The target is a 2'-5' RNA ligase superfamily protein from Halobacteria: MYSVNVPVPGRVRTLANGLYPDLVSFEHVREEHSCLLKRLGEADHVAQLQHRAHRALEGTPAVEARITGIEYFAEPPLGSAPVVYFAVESPGLESIHANLAETFDPVDDLEGDDYVPHVTLARGGDLETAKRLAGREIEPIRWTVSELEFWDGTEKLSVSRVTLE

The starting antibody Fv, numbered sequentially along each chain (H: for heavy, L: for light, with target residues unprefixed): VH: EVQLVESGGGLVQPGRSLRLSCTASGFDVSKYFMDWVRQAPGKGLEWVAEIRTFNGEIHTEYAESVKGRFTISRDDSKSIVYLQMNSLRTEDTALYYCTRGLTNKQDPNQKYGMDVWGKGTTVTVSS VL: DIQMTQSPSSVSASVGDRVTITCRASQSVNEYFNWYQQKPGKAPKLLIYKYYKLHSGVPSRFSGSGSGTDFTLTISSLQPEDFASYFCQQTRLHPLTFGGGTKVEME

Predicted complex (target, then binder):
Amino acid sequence: MYSVNVPVPGRVRTLANGLYPDLVSFEHVREEHSCLLKRLGEADHVAQLQHRAHRALEGTPAVEARITGIEYFAEPPLGSAPVVYFAVESPGLESIHANLAETFDPVDDLEGDDYVPHVTLARGGDLETAKRLAGREIEPIRWTVSELEFWDGTEKLSVSRVTLE
Amino acid sequence: EVQLVESGGGLVQPGRSLRLSCTASGFDVSKYFMDWVRQAPGKGLEWVAEIRTFNGEIHTEYAESVKGRFTISRDDSKSIVYLQMNSLRTEDTALYYCTRGLTNKQDPNQKYGMDVWGKGTTVTVSS
Amino acid sequence: DIQMTQSPSSVSASVGDRVTITCRASQSVNEYFNWYQQKPGKAPKLLIYKYYKLHSGVPSRFSGSGSGTDFTLTISSLQPEDFASYFCQQTRLHPLTFGGGTKVEME
């Protein structure tokens, strides 16, 4: 499974790592953090998929993103529940997602009009713990998204990067 | 086609009861927020009541002005949302709209607005 | 309860004018903020949800902006069909609340 991801700044990673003691009871706690922008699917020929993604992103301007708080998906369409995450507010990222969805079919229930930019912290666990975490205030973090990455979800590595603007 | 059709309005005396019905088509009412919103003649919009399913349980909410007098319910097999209005007062006089909440499929428990409205049914409470 | 204060209460404008309507919430509503249009004798119609996203079929001359407590609806070039009342709404917390409305009428 390949995707286009938004790398997060060190400040976001530091904030996420500081929450580990509160997340430890969850079945899956993320140690590496990013914001998934668009799922691209599987490929018989990775270079062709990568080329299509880079072409679709040509001329795309850098956009602003902001972490606004801790939230949770109580009943996500896929995978273990709940999902605890940093909410990402970015009209710019939603626009980039919509443009990518013109080239790459949107995944039902997760993409297109249902796309929610976020940074997953943990999933699979106690809903009341997720609710309590979501009640916590955190310092807002803003950054400029000037670079995206082409991500290999199977090998857990960045294949390439795309500079915006 | 997604559609909401209200019925059951009329002229009633204060203290009496009415039951409004909202017939939904084109979607499953049990998977959406469903609300009643009213508008008195020449006035703005006032939210009245909401019904939703959350974690397999039905939840209802009411405006303070109707709490204890109005009951929202739904019949999922018939795709109908009801508003039982008891102890009606003259200030309940309004056009009553049935609405569907716009949600996100990744988090169906968050509401973004009311994307479908019926044409409304008029309730007049007068001596 | 979250009070939604909408201004102006009315505006007289001509076709082609830029019209701006504002709405202030008494406390943060995050992104759970919506705009509706209502023509006389008709049900409200969702224009904008998530404070900035145009609902399906809404012309691009409509735009929404704001954050947290302060929100703006802009009509970049008023058309004859845009003479109507406009309502803001928050959906973050119950009771759900609407602004008092803004009537956009022909000068």
């Amino acid at each position: 499974m390949y995707s286009v991801n938004v790398p997060v700044p060190g400040r976001v990673r530091t904030l996420a790592n500081g929450l580990y003691p509160d997340l430890v009871s969850f079945e899956h706690v993320r140690e590496e953090h990013s914001c998934l922008l668009k799922r691209l699917g599987e490929a018989d020929h990775v270079a062709q998929l990568q080329h299509r993604a880079h072409r679709a992103l040509e001329g795309t301007p850098a956009v602003e993103a902001r972490i606004t708080g801790i939230e949770y998906f109580a009943e996500p369409p896929l995978g273990s529940a709940p999902v605890v995450y940093f909410a990402v507010e970015s009209p710019g990222l939603e626009s980039i997602h919509a443009n990518l969805a013109e080239t790459f079919d949107p995944v039902d229930d997760l993409e297109g009009d249902d796309y929610v930019p976020h940074v997953t912290l943990a999933r699979g666990g106690d809903l009341e713990t997720a609710k309590r975490l979501a009640g916590r205030e955190i310092e807002p973090i803003r950054w400029t998204v000037s670079e995206l990455e082409f991500w290999d979800g199977t090998e857990k590595l960045s294949v390439s990067r795309v500079t915006l603007e | 086609e997604v559609q909401l059709v209200e019925s059951g309005g009329g002229l009633v005396q204060p203290g009496r009861s009415l039951r409004l019905s909202c017939t939904a088509s084109g979607f499953d009412v049990s998977k959406y927020f469903m609300d009643w919103v009213r508008q008195a003649p020449g006035k703005g919009l006032e939210w009245v009541a909401e019904i939703r399913t959350f974690n397999g349980e039905i939840h209802t909410e009411y405006a303070e002005s109707v709490k204890g007098r109005f009951t929202i319910s739904r019949d999922d097999s018939k795709s109908i949302v009801y508003l039982q209005m008891n102890s009606l007062r003259t200030e309940d006089t309004a056009l009553y709209y049935c609405t569907r909440g716009l949600t996100n499929k990744q988090d169906p428990n968050q509401k973004y607005g009311m994307d479908v409205w019926g044409k409304g049914t008029t309730v007049t409470v007068s001596s | 309860d979250i009070q939604m204060t909408q201004s102006p209460s009315s505006v007289s404008a001509s076709v082609g004018d830029r019209v701006t309507i504002t709405c202030r919430a008494s406390q943060s509503v995050n992104e759970y903020f919506n705009w509706y249009q209502q023509k006389p004798g008709k049900a409200p119609k969702l224009l904008i949800y998530k404070y900035y996203k145009l609902h399906s079929g809404v012309p691009s001359r409509f735009s929404g902006s704001g954050s947290g407590t302060d929100f703006t609806l802009t009509i970049s070039s008023l058309q004859p069909e845009d003479f109507a009342s406009y309502f803001c709404q928050q959906t973050r917390l119950h009771p759900l609340t609407f602004g008092g409305g803004t009537k956009v009428e022909m000068e």

All structures and effects described here come from a prediction model, and real binding may differ.

Problem: H:Q106 rests against P77 and L110 and hydrogen-bonds to the backbone of L110 and D114. L:Y52 lies on P91 and E94, hydrogen-bonding to the latter. Would H:Q106R+L:Y52V tighten or loosen the grip on the target?

Solution: Loosen it, the prediction says. Neither new residue can be placed reliably, so the cause stays open. The starting design remains the current lead.

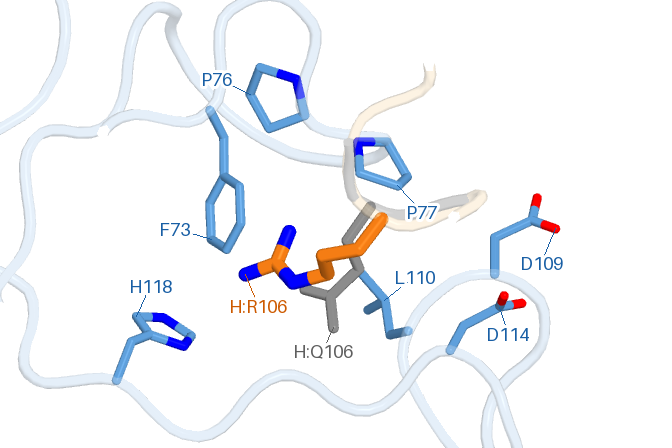
H:Q106R near P77, L110 and D114, with the old side chain gray, the new one orange and target residues blue. Here and below, any dashes link polar atoms that lie close in one sampled model; the text goes by what most predictions agree on, which may be fewer bonds.

Problem: Next to H:Q106, H:K105 forms a salt bridge with D109 and touches D114. Does H:K105N+H:Q106F weaken the interaction?

Solution: Yes, it weakens the predicted interaction. The pose is uncertain, but removing both a positive charge and a hydrogen-bonding amide plausibly suits this acidic loop poorly.

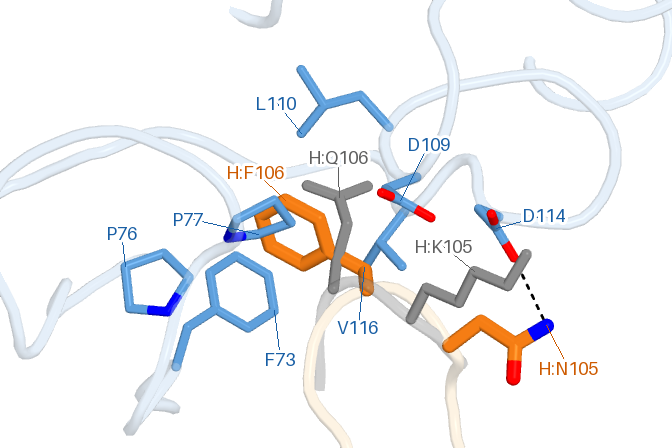
H:K105N+H:Q106F beside D109, L110 and D114.

Problem: L:Y51 leans on E89 and hydrogen-bonds to it. Does the L:Y51D candidate bind more tightly than the current lead?

Solution: No, it is predicted to bind less tightly. No dependable pose emerges, though an aspartate would probably repel E89.

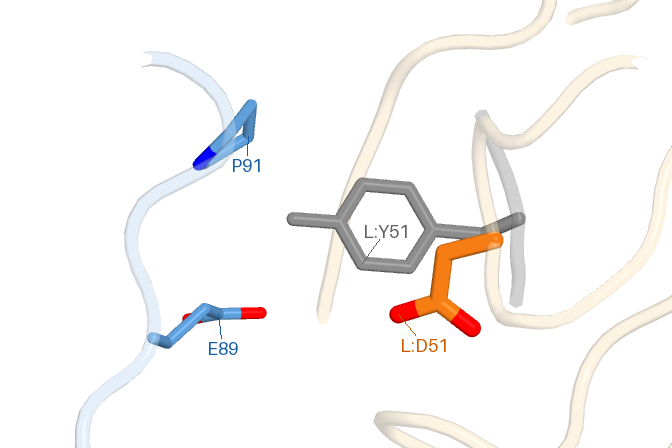
L:Y51D laid onto the earlier design's pose, near E89 and P91.

Problem: L:K50 and L:K53 both form salt bridges with E94. Would L:K50N+L:K53R hurt the binder's grip?

Solution: Yes, it is expected to weaken binding. The new contacts are unresolved. Losing one charge may matter, as may reshaping the other.

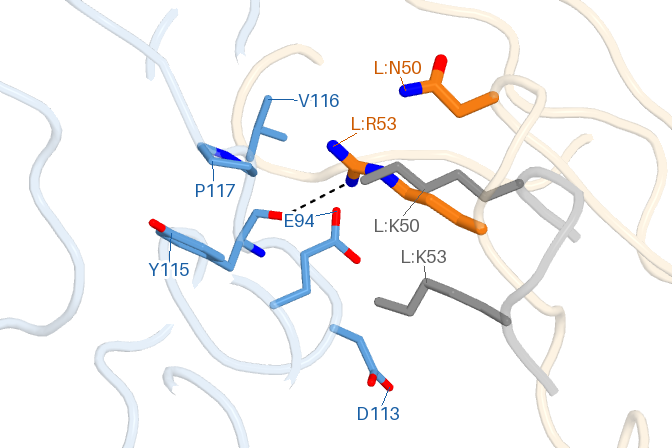
L:K50N+L:K53R with E94 and D113.

Problem: H:N55 only grazes E75 and L127, while L:K53 pairs with E94. Where does H:N55H+L:K53Y stand relative to the current lead?

Solution: Behind it in predicted binding. The model cannot settle on a pose, but tyrosine lacks the charge for a salt bridge, which may contribute.

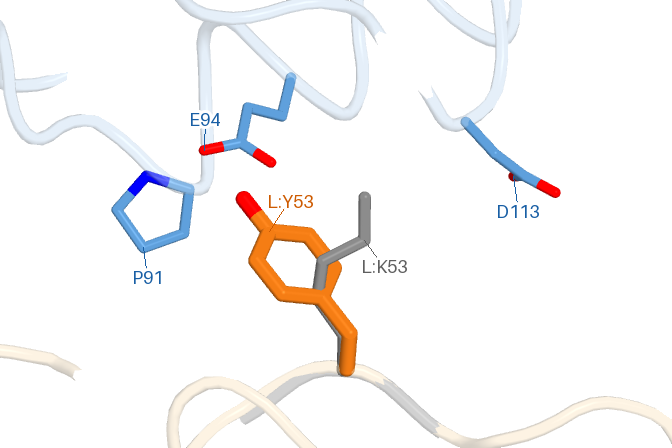
L:K53Y laid onto the earlier design's pose, near P91, E94 and D113.

Problem: L:N30, in the first light-chain binding loop, makes no lasting contact with the target. Would L:N30R tighten or loosen the grip?

Solution: Tighten it, by a large predicted margin, and this candidate becomes the current lead. The arginine forms a salt bridge with E71 and hydrogen-bonds to the backbone of I70, A134 and R136. Its length and multiple donors likely let it span what asparagine cannot. Elsewhere, L:Y32 engages E71 and L:R92 pairs with E137, while H:Q106 leaves P77.

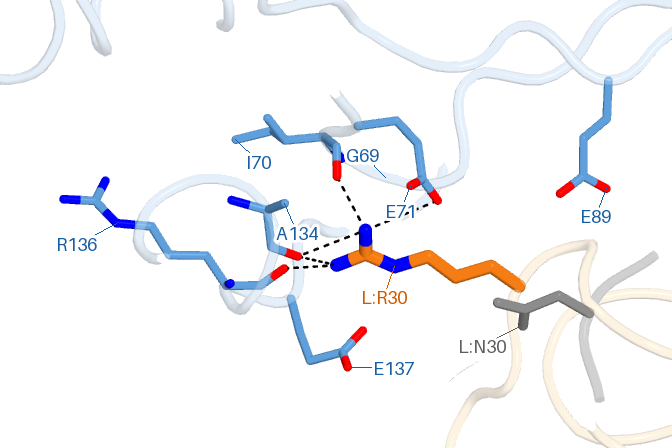
L:N30R among I70, E71, A134 and R136.

Problem: L:S28 has no steady partner, and L:K53 still pairs with E94. Does L:S28T+L:K53H weaken the interaction?

Solution: Yes, the modelled interaction weakens greatly. The threonine just brushes E137. The histidine touches and hydrogen-bonds to E94 without a salt bridge, and H:N109 loses its hydrogen bond to E75. The missing charge is a reasonable suspect, although neither mutation is tested alone.

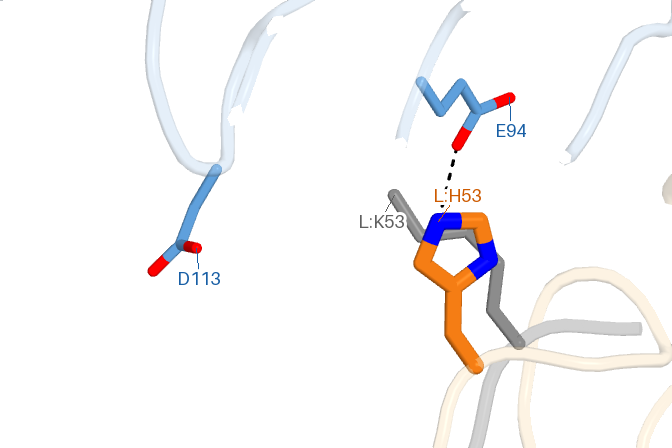
L:K53H beside E94 and D113.

Problem: L:R30 holds E71 and the nearby target backbone, and L:R92 pairs with E137. Does L:R30N+L:R92K bind more tightly than the current lead?

Solution: No, less tightly in the prediction. Neither replacement keeps a steady contact, and H:D107 lets go of A74. Lysine retains the charge, so the E137 bridge may depend on arginine's shape or on support from L:R30.

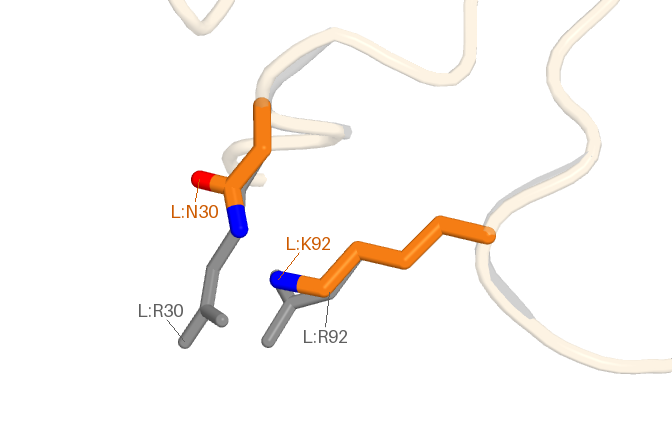
L:R30N+L:R92K, with the old binder laid onto the new pose and no target residue close enough to draw.

Problem: L:R30 links I70 and E71 to A134 and R136. Would L:R30V alone hurt the grip?

Solution: Yes, predicted binding falls sharply. There is no trustworthy pose, but a short, nonpolar side chain can supply neither the salt bridge nor the hydrogen bonds, which probably explains the drop.

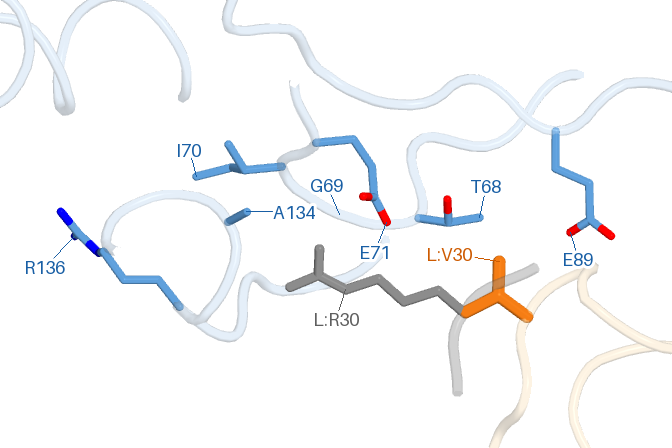
L:R30V with I70, E71, A134 and R136.

Problem: L:Y52 lies against P91 and E94, with a hydrogen bond to E94. Where does L:Y52F stand relative to the current lead?

Solution: Ahead in computed binding, so the mutation is kept. Phenylalanine preserves the packing without the hydrogen bond, suggesting that the ring is the useful part. The contacts do not explain the gain, especially as L:E31 now sits near the similarly charged E94.

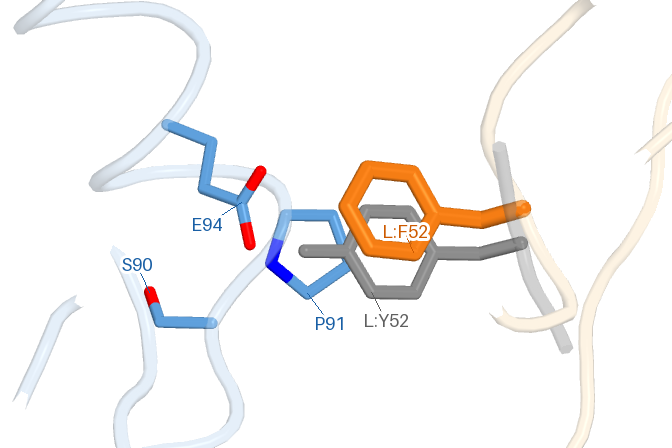
L:Y52F beside S90, P91 and E94.

Problem: In the second heavy-chain binding loop, H:F54 rests on A74 and L127, and the backbone of H:N55 hydrogen-bonds to E75. Would H:F54I+H:N55V tighten or loosen the grip?

Solution: Tighten it, according to the model, and both mutations carry forward. The isoleucine only skims E75 and L127, while the valine keeps the backbone bond and adds packing against E75. The pair may fit this target loop better, but neither can take sole credit.

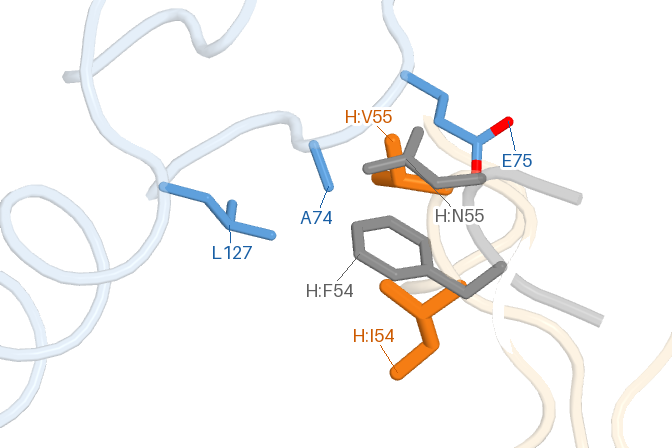
H:F54I+H:N55V near A74, E75 and L127.

Problem: H:K105 sits against D109 and D114, and L:F52 against P91 and E94. Does H:K105D+L:F52L weaken the interaction?

Solution: Yes, the predicted loss is large. The aspartate keeps the packing and a backbone hydrogen bond to D114, but puts negative charge beside two acids. The leucine scarcely reaches P91. Repulsion and lost ring packing could both contribute.

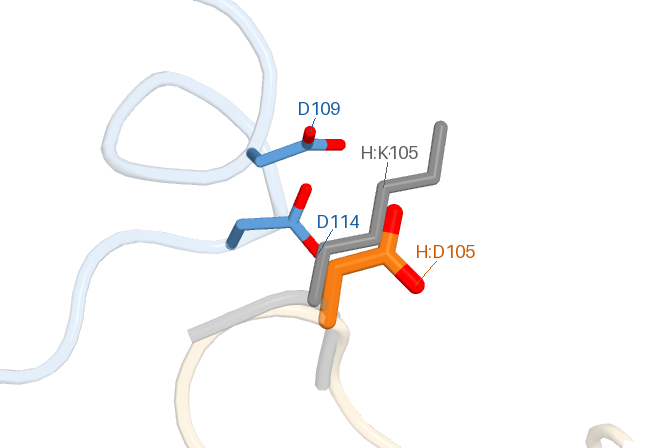
H:K105D beside D109 and D114.

Problem: L:R30 now touches G69 as well as its earlier partners, and L:K53 pairs with E94. Does L:R30N+L:K53H bind more tightly than the current lead?

Solution: No, it is expected to bind less tightly. The asparagine merely brushes T68 and E71, and the histidine offers E94 only a hydrogen bond. The lost salt bridges are the likely cost, perhaps compounded by L:E31 approaching the acidic E71.

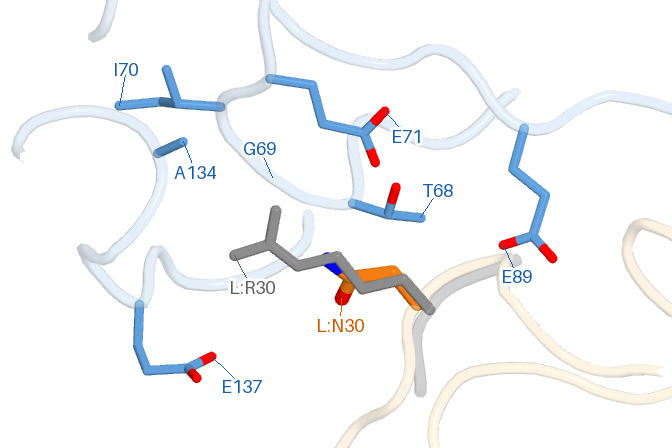
L:R30N near T68, G69 and E71.

Problem: H:D107 nestles against F73 and A74 and hydrogen-bonds to the backbone of A74 and E75. Would H:D107F hurt the grip?

Solution: Yes, it would weaken modelled binding. The ring reaches F73, Y85, V116 and H118, but those backbone bonds vanish. H:Q106 and H:Q110 also come off F73, and H:N109 loses its bond to E75. The bulky ring seems to gain contacts at its neighbors' expense.

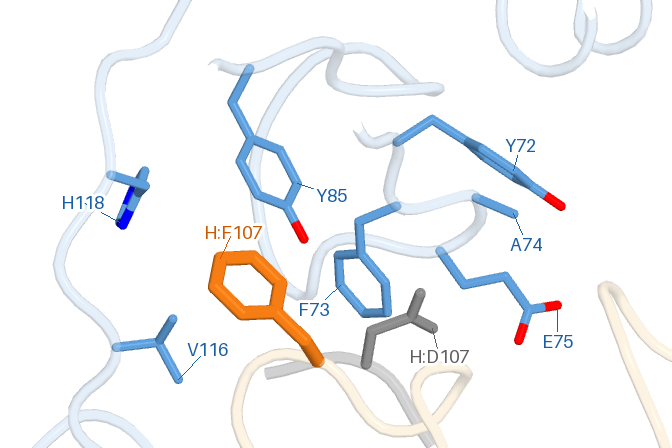
H:D107F among F73, Y85, V116 and H118.

Problem: In the current lead, L:Y51 makes only glancing contact with R66, E89 and P91. Where does the L:Y51L candidate stand?

Solution: Behind the current lead in predicted binding. The leucine settles against E89, but L:K50 loses its salt bridge to E94. Tyrosine may help position this loop even when its own contacts are light.

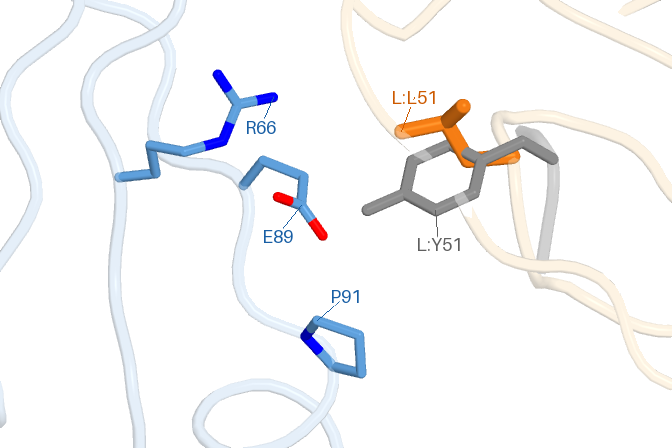
L:Y51L with R66, E89 and P91.

Problem: H:D107 contacts F73, A74 and E75, while L:Y32 touches and hydrogen-bonds to E71. Would H:D107A+L:Y32H tighten or loosen the grip?

Solution: Tighten it, the model predicts, making this the current lead. The histidine preserves the E71 contacts, and the alanine touches only F73. H:V55 gains A74, H:K105 regains its D109 salt bridge and H:Q106 returns to P77, although H:N109 loses E75 and H:Q110 loses F73. A smaller residue may let the loop settle, but the two mutations' effects cannot be separated.

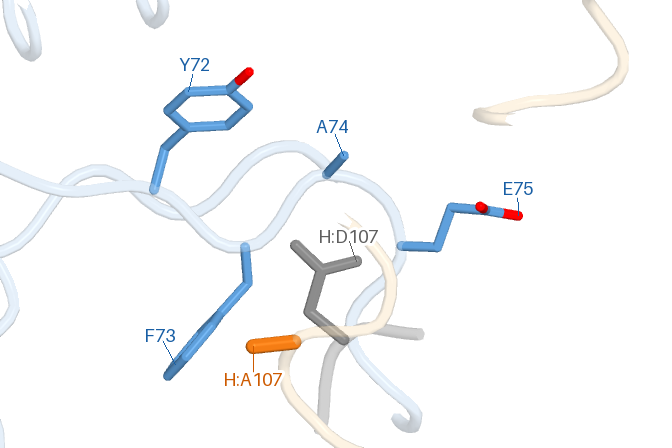
H:D107A beside F73, A74 and E75.

The best design overall carries H:F54I+H:N55V+H:D107A+L:N30R+L:Y32H+L:Y52F. It has a confidently modelled interface and is predicted to bind far better than the start: VH: EVQLVESGGGLVQPGRSLRLSCTASGFDVSKYFMDWVRQAPGKGLEWVAEIRTIVGEIHTEYAESVKGRFTISRDDSKSIVYLQMNSLRTEDTALYYCTRGLTNKQAPNQKYGMDVWGKGTTVTVSS VL: DIQMTQSPSSVSASVGDRVTITCRASQSVREHFNWYQQKPGKAPKLLIYKYFKLHSGVPSRFSGSGSGTDFTLTISSLQPEDFASYFCQQTRLHPLTFGGGTKVEME

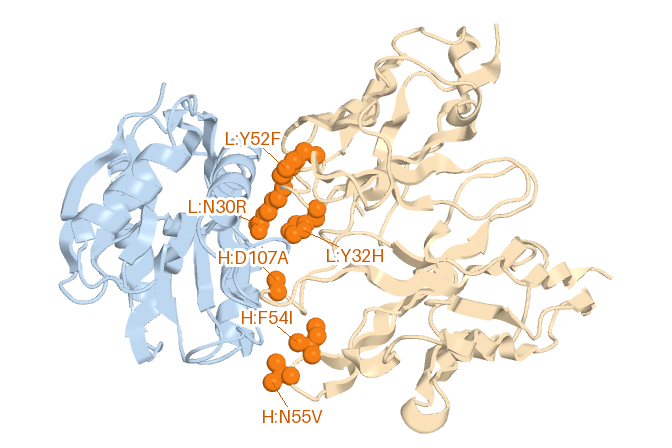
The final complex, with the target pale blue, the binder pale orange and side chains that differ from the start as orange spheres.

The predictions favor a binder that meets this acidic surface with well-placed positive charges. The clearest case is arginine at L:30, which reaches both E71 and the target backbone. Lysines at L:50 and L:53 serve E94, arginine at L:92 serves E137, and lysine at H:105 serves D109.

Around these charges, the model prefers aromatic rings against P91, with tyrosine at L:51 and phenylalanine at L:52. Amide side chains at H:104, H:106, H:109 and H:110 hydrogen-bond to the target backbone. Isoleucine and valine at H:54 and H:55 are favored as a pair, as is alanine at H:107 with histidine at L:32.

The predictions argue against shortening L:R30, putting a bulky ring at H:107, or placing acids at L:51 or H:105. Candidates that give up the lysines facing E94 also fare worse, though that evidence, like the evidence for H:105, comes only from paired mutations.